Scientist: The surface for this nanobody to cover is a patch of loops and short helical stretches on a ferredoxin from Thermoactinomycetaceae.

The target sequence is: MSKVQVMCDGTLFQYEATEGSNFLLEAISESIPIPFKCTKGNCAKCYVKITSGGDHLSEPTEREYHHIGEEGLAEGNRLACQCFVYGDVEAVIEPR

The starting nanobody is: EVQLVESGGGLVQAGGSLRLSCVASGIIEEDTLLAWYRQPPGNERDWVATILGDQSVYADSVKGRFTVSRDNAKNTLYLQMNSLEPEDTATYYCWDNDRDIWGQGTLVTVSS

The predicted pose of the binder on its target:
């Protein structure tokens, strides 16, 4: 189990995620109001800023490189639908 | 153009089970997010369950009683509903996130 903390719209969500679980899917299950339109990385609506533990997430995908770019990824930006959680992580989600 | 068609709804006594099907007229990919929603009479549409790949999540009100699954070879999404309660009475809709399309719905009525 990985400890996840997400700040969204001024609300802090804290939960445990099964290792290998999809970040977007877990956020949906926890009722976090994460914006998304697709789950394949095409729409780039599920932006999340990783503030701690980014090396505990699955490697960035080609679609994340396309929409976010190397600089954005280095700053901790990811697409939640493309992230799988393998360790403790902290993140911020921009409200829509 | 892809369409979704739900079936399997009907009248069932409390404690009973039903299995809903949602058949897509086109290919459903493994990484397509698919979901079930329901709309109780006179109320707004509520989220029930979501499946993405081999992972699924459920609303608290149905956790442990409902199971979502899919058969990609048949382009079909399923919702197995066990231990049904009168509060489960609703029109159930399937939703394809990528295409932003809904089925027409199938009515489930749970009598006490």
């Amino acid at each position: 189990m990985s400890k996840v903390q997400v700040m969204c719209d001024g609300t802090l969500f804290q939960y445990e995620a099964t290792e290998g679980s999809n970040f977007l899917l877990e956020a949906i299950s926890e009722s976090i109001p994460i914006p998304f339109k697709c789950t394949k990385g095409n729409c780039a609506k599920c932006y999340v800023k990783i503030t701690s533990g980014g090396d505990h997430l699955s490697e960035p995908t080609e679609r994340e490189y396309h929409h976010i770019g190397e600089e954005g990824l280095a700053e901790g930006n990811r697409l939640a639908c493309q992230c799988f959680v393998y360790g403790d992580v902290e993140a911020v989600i921009e409200p829509r | 153009e892809v369409q979704l068609v739900e079936s399997g709804g009907g009248l069932v006594q409390a404690g009973g089970s039903l299995r809903l099907s949602c058949v897509a007229s086109g290919i459903i990919e493994e990484d397509t997010l698919l979901a079930w929603y329901r709309q109780p009479p006179g109320n707004e549409r509520d989220w029930v369950a979501t499946i993405l790949g081999d992972q699924s999540v459920y609303a608290d009100s149905v956790k442990g009683r409902f199971t979502v699954s899919r058969d990609n070879a048949k382009n079909t999404l399923y919702l197995q509903m066990n231990s049904l309660e009168p509060e489960d009475t609703a029109t159930y809709y399937c939703w394809d996130n990528d295409r932003d399309i809904w089925g027409q719905g199938t009515l489930v009525t749970v009598s006490s």

How does it sit on that patch?

Colleague: The model gives it no reliable placement. Every structure and binding effect here is computed rather than measured. Residues are numbered sequentially along each chain, not by an antibody scheme.

Scientist: What does L52W, in the binder's CDR2, do?

Colleague: L52 has no contacts we can trust, and with tryptophan, predicted binding is weaker. The mutant's placement is uncertain too, so contacts can't explain why.

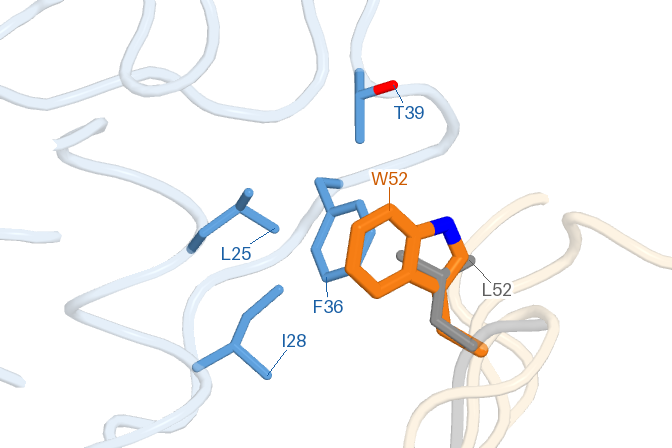
L52W near target L25, I28, F36 and T39, with the old binder overlaid on the new pose, the old side chain gray, the new one orange and target residues blue. These views use one predicted model apiece and draw its polar contacts as dashes; some don't hold up in repeat predictions, and the text doesn't count them.

Scientist: What about L33R in CDR1 together with V57P in CDR2?

Colleague: Neither original residue has a defined partner. The pair is less likely to bind than the start, by the model. No clear pose emerges, and the two effects can't be separated.

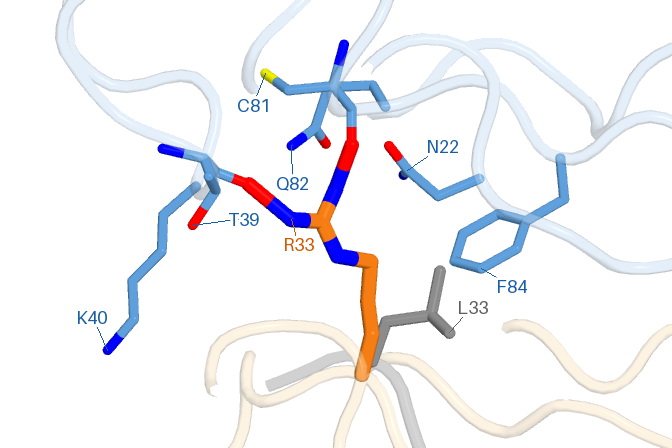
L33R near target N22, T39, K40 and F84, with the old binder overlaid on the new pose.

Scientist: And T32Q in CDR1 with Q55H in CDR2?

Colleague: Again the original contacts are unknown, and the predicted effect is negative. The binder remains unplaced, and either mutation could be responsible.

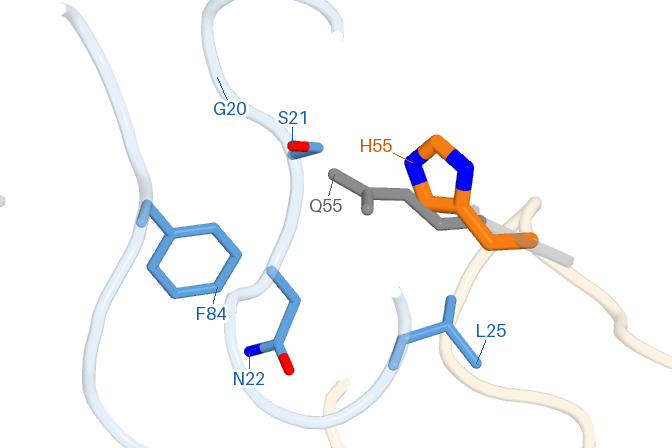
Q55H beside target G20, S21 and N22.

Scientist: How does S56D, in CDR2, fare?

Colleague: The serine has no assignable contact, and predicted affinity decreases with aspartate. It adds a negative charge, but without a dependable pose I can't say what that charge meets. The start remains the best design so far.

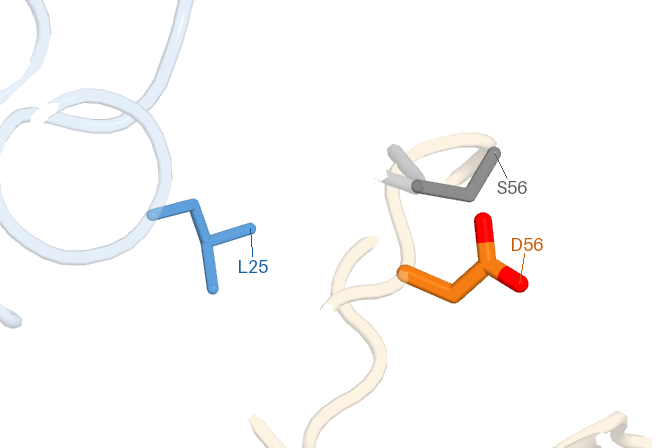
S56D beside target L25.

Scientist: What happens with G53Y and D54G, neighbours in CDR2?

Colleague: Neither has an established contact beforehand. Predicted binding is much stronger, and both mutations are carried forward. The binder now has a credible pose, with Y53 against target F84, while G54 has no consistent partner. Aromatic packing plausibly anchors the loop, and glycine may help it bend, but the gain belongs to the pair.

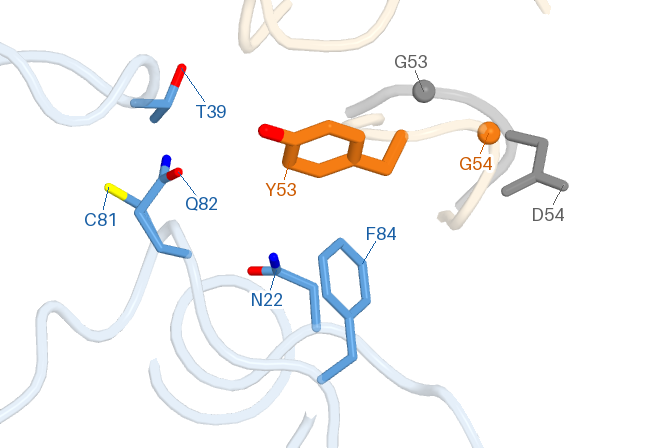
G53Y and D54G with target N22, T39, C81, Q82 and F84.

Scientist: On that design, what does S56Y do?

Colleague: Binder S56 only grazes target L25. The modelled interaction gets stronger with tyrosine, so it joins the best design so far. Yet Y56 also just brushes L25, leaving the gain unexplained by contacts.

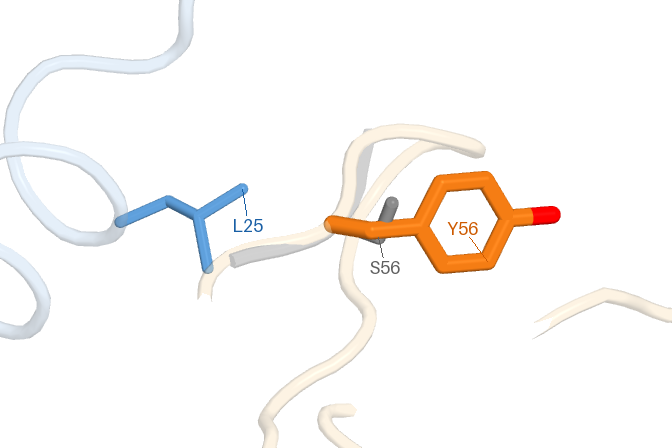
S56Y beside target L25.

Scientist: And V57K, one position along?

Colleague: Binder V57 rests on L25 and S29 in a target helix. Predicted affinity decreases, so valine stays. The lysine keeps that packing and forms a salt bridge with target E26, but binder L33 loses its contact with target F36. That loss may outweigh the new charge pair, since exposed salt bridges often yield little once the cost of shedding water is paid.

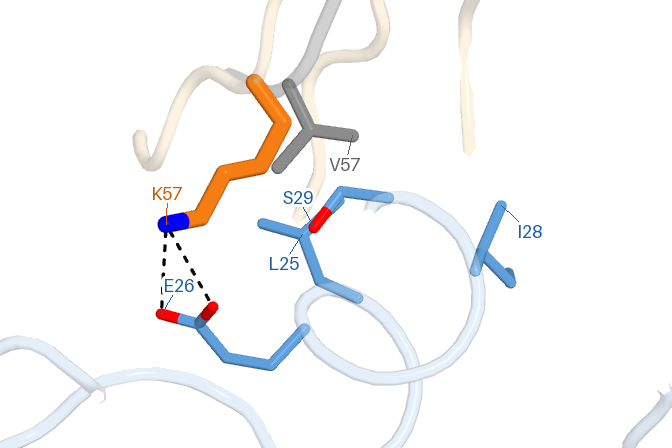
V57K with target L25, E26, I28 and S29.

Scientist: What about D31Q in CDR1 combined with Q55N in CDR2?

Colleague: Binder D31 packs against target K40, forms a salt bridge with it, and makes backbone hydrogen bonds to T39 and K40. Binder Q55 lies against target S21 and hydrogen-bonds to the backbone of G20 and N22. This mutant is far less likely to bind, by the model, and loses its defined pose. One mutation removes a charge and the other shortens an amide's reach, so either or both could be the cause.

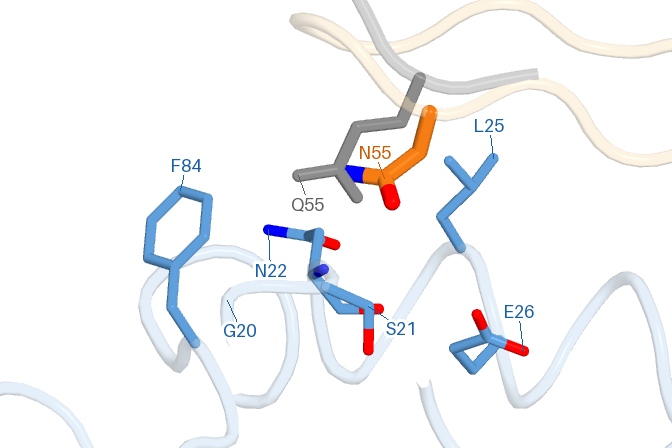
Q55N near target G20, S21 and N22, with the mutant overlaid on the earlier design's pose.

Scientist: What does Y53I do?

Colleague: Binder Y53 sits against target F84. With isoleucine, predicted binding is much weaker, and the placement becomes uncertain. Since G54 is still present, the side chain at 53 matters in its own right. Isoleucine is hydrophobic too, so the site probably favors the reach and flat face of a ring.

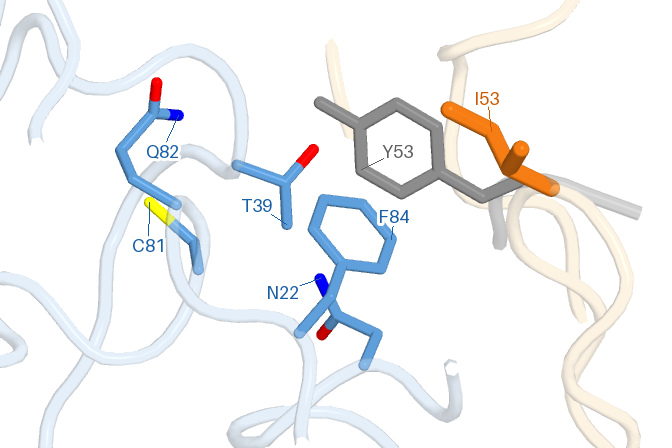
Y53I near target N22, Q82 and F84, with the mutant overlaid on the earlier design's pose.

Scientist: How about N97T, in CDR3?

Colleague: Binder N97 hydrogen-bonds to the backbone of target K37. The predicted effect is strongly negative. Threonine only skims target F36 and K37, probably because its hydroxyl can't reach where the amide does. Elsewhere, binder D98 gains packing against target K40, while binder D31 loses its backbone hydrogen bond to that lysine.

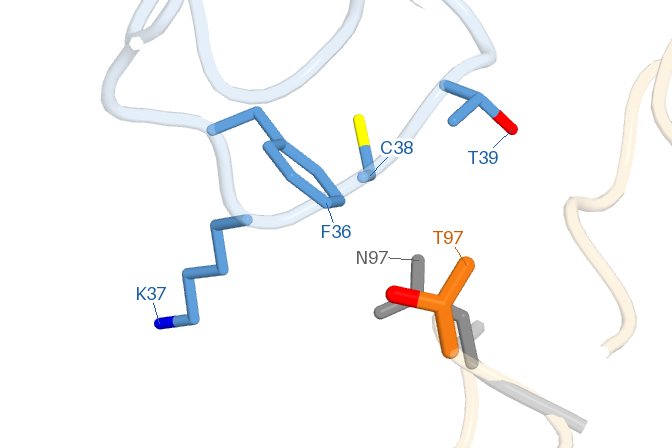
N97T with target F36, K37, C38 and T39.

Scientist: Back in CDR2, what comes of L52Y?

Colleague: Binder L52 nestles against target L25 and T39. The modelled interaction gets much weaker, and no trustworthy pose remains. Tryptophan also lowers predicted affinity in the starting design, so a large, rigid ring may not fit this space.

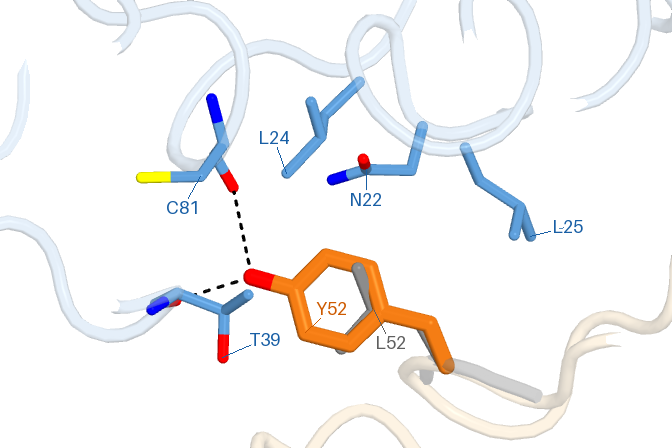
L52Y with target N22, L24, L25 and T39.

Scientist: And L33R, this time alone?

Colleague: Binder L33 packs against target F36 and T39, with a backbone hydrogen bond to T39. Predicted affinity decreases sharply, and the model can't settle on a placement. Arginine probably brings a long, charged side chain into a spot suited to nonpolar packing.

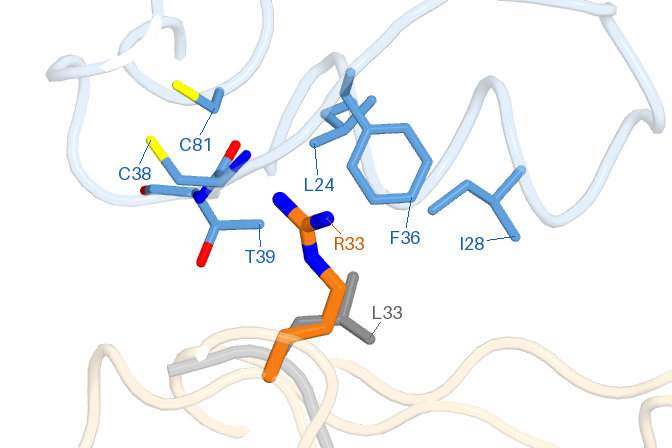
L33R near target I28, F36 and T39, with the mutant overlaid on the earlier design's pose.

Scientist: What does D98E do in CDR3?

Colleague: Binder D98 forms a salt bridge with target K40. Predicted binding is essentially unchanged. Glutamate keeps the bridge and adds packing against K40, suggesting that the acid's length matters little here. The best design so far still carries only G53Y, D54G and S56Y.

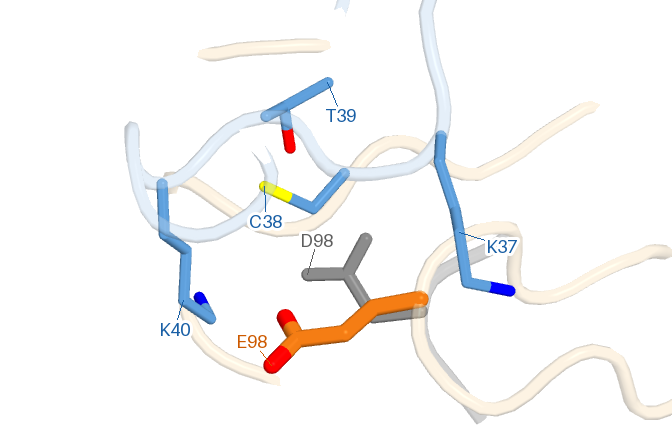
D98E with target K37, C38, T39 and K40.

Scientist: What about L52V?

Colleague: This replaces the same leucine that meets target L25 and T39. By the model, the mutant is much less likely to bind, and its pose is unresolved. Valine may be too short to span those residues. With larger and smaller replacements both disfavored, leucine's particular shape seems to matter.

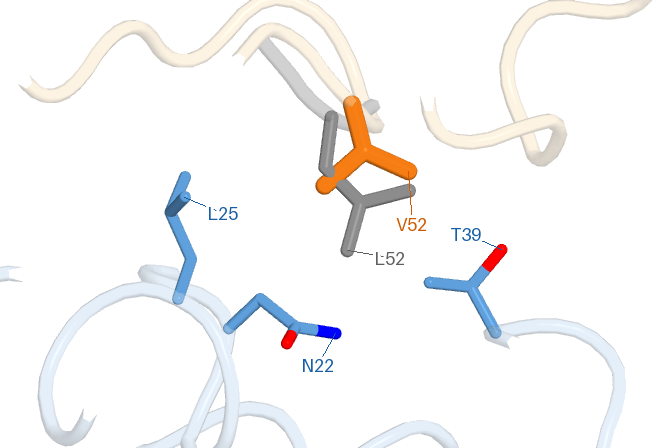
L52V with target N22, L25 and T39.

Scientist: How does T50F, in CDR2, fare?

Colleague: Binder T50 touches target L25. The predicted effect is positive, and the mutation is kept. F50 packs against target I28, plausibly covering more of the helix's nonpolar face. Binder D98 also gains packing against target K40, while binder D31 loses its backbone hydrogen bond to it. The same shifts accompany N97T, so they alone are unlikely to explain either outcome.

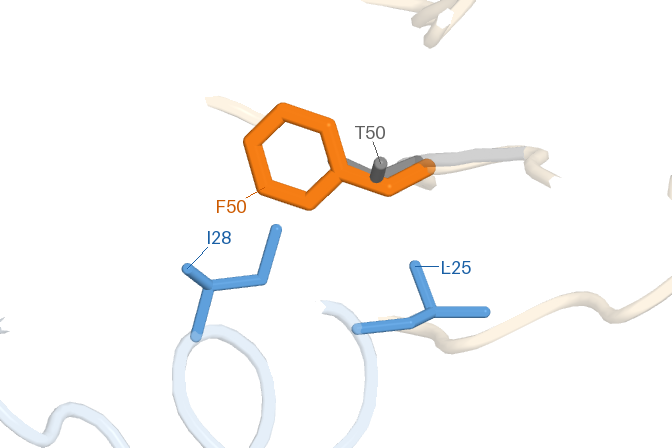
T50F with target L25 and I28.

Scientist: And V57K on this design?

Colleague: Binder V57 still rests on target L25 and S29. This time predicted affinity increases, and lysine is kept. K57 packs against target L25, E26 and S29 and forms the salt bridge with E26. The binder's framework residue W47 now meets target S29, and binder D98 gains a hydrogen bond to target T39.

The only sequence difference from the earlier V57K mutant is F50, and here binder L33 keeps its contact with target F36. Perhaps the phenylalanine steadies the interface enough for lysine to pair with E26 without disturbing that packing.

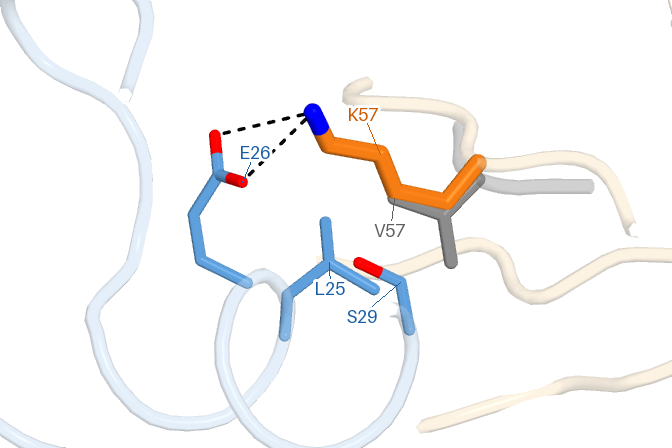
V57K with target L25, E26 and S29.

Scientist: Which design is best overall?

Colleague: The one carrying T50F, G53Y, D54G, S56Y and V57K. Its predicted binding is far stronger than the start's, and its interface is modelled with confidence.

Its sequence is: EVQLVESGGGLVQAGGSLRLSCVASGIIEEDTLLAWYRQPPGNERDWVAFILYGQYKYADSVKGRFTVSRDNAKNTLYLQMNSLEPEDTATYYCWDNDRDIWGQGTLVTVSS

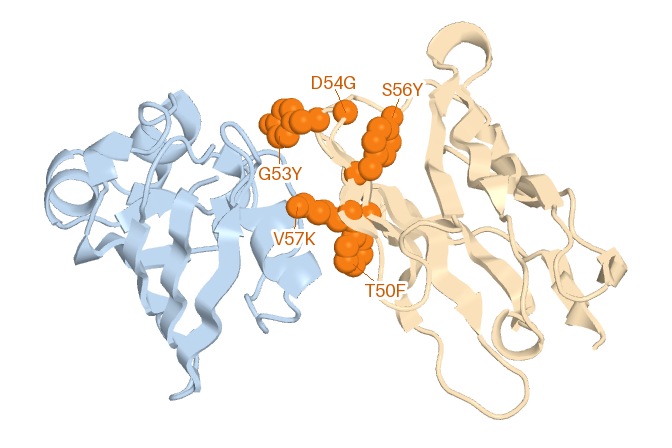
The whole final complex, with the target pale blue, the binder pale orange and the side chains that differ from the start as orange spheres.

Scientist: So what does this target want from a binder?

Colleague: The predictions favor well-fitted nonpolar packing over target L25, I28, F36 and T39, supplied by leucines at binder positions 33 and 52 and phenylalanine at 50. They also favor tyrosine at 53, against target F84 and N22, in a loop with glycine at 54. Tyrosine at 56 helps for reasons the contacts don't show, and lysine at 57, facing target E26, helps only in the design with F50.

Polar contacts surround that core. Target K40 forms salt bridges with binder E29, D31 and D98 and a hydrogen bond with T32, and either acid serves at 98. The amides of binder Q55 and N97 reach the backbone of the target's loops. Of these polar positions, 97 has the most direct support, since 31, 32 and 55 change only in paired mutations and 29 never changes.

The predictions argue against arginine at 33, large rings or valine at 52, isoleucine at 53, threonine at 97, and removing the charge at 31 while shortening the amide at 55.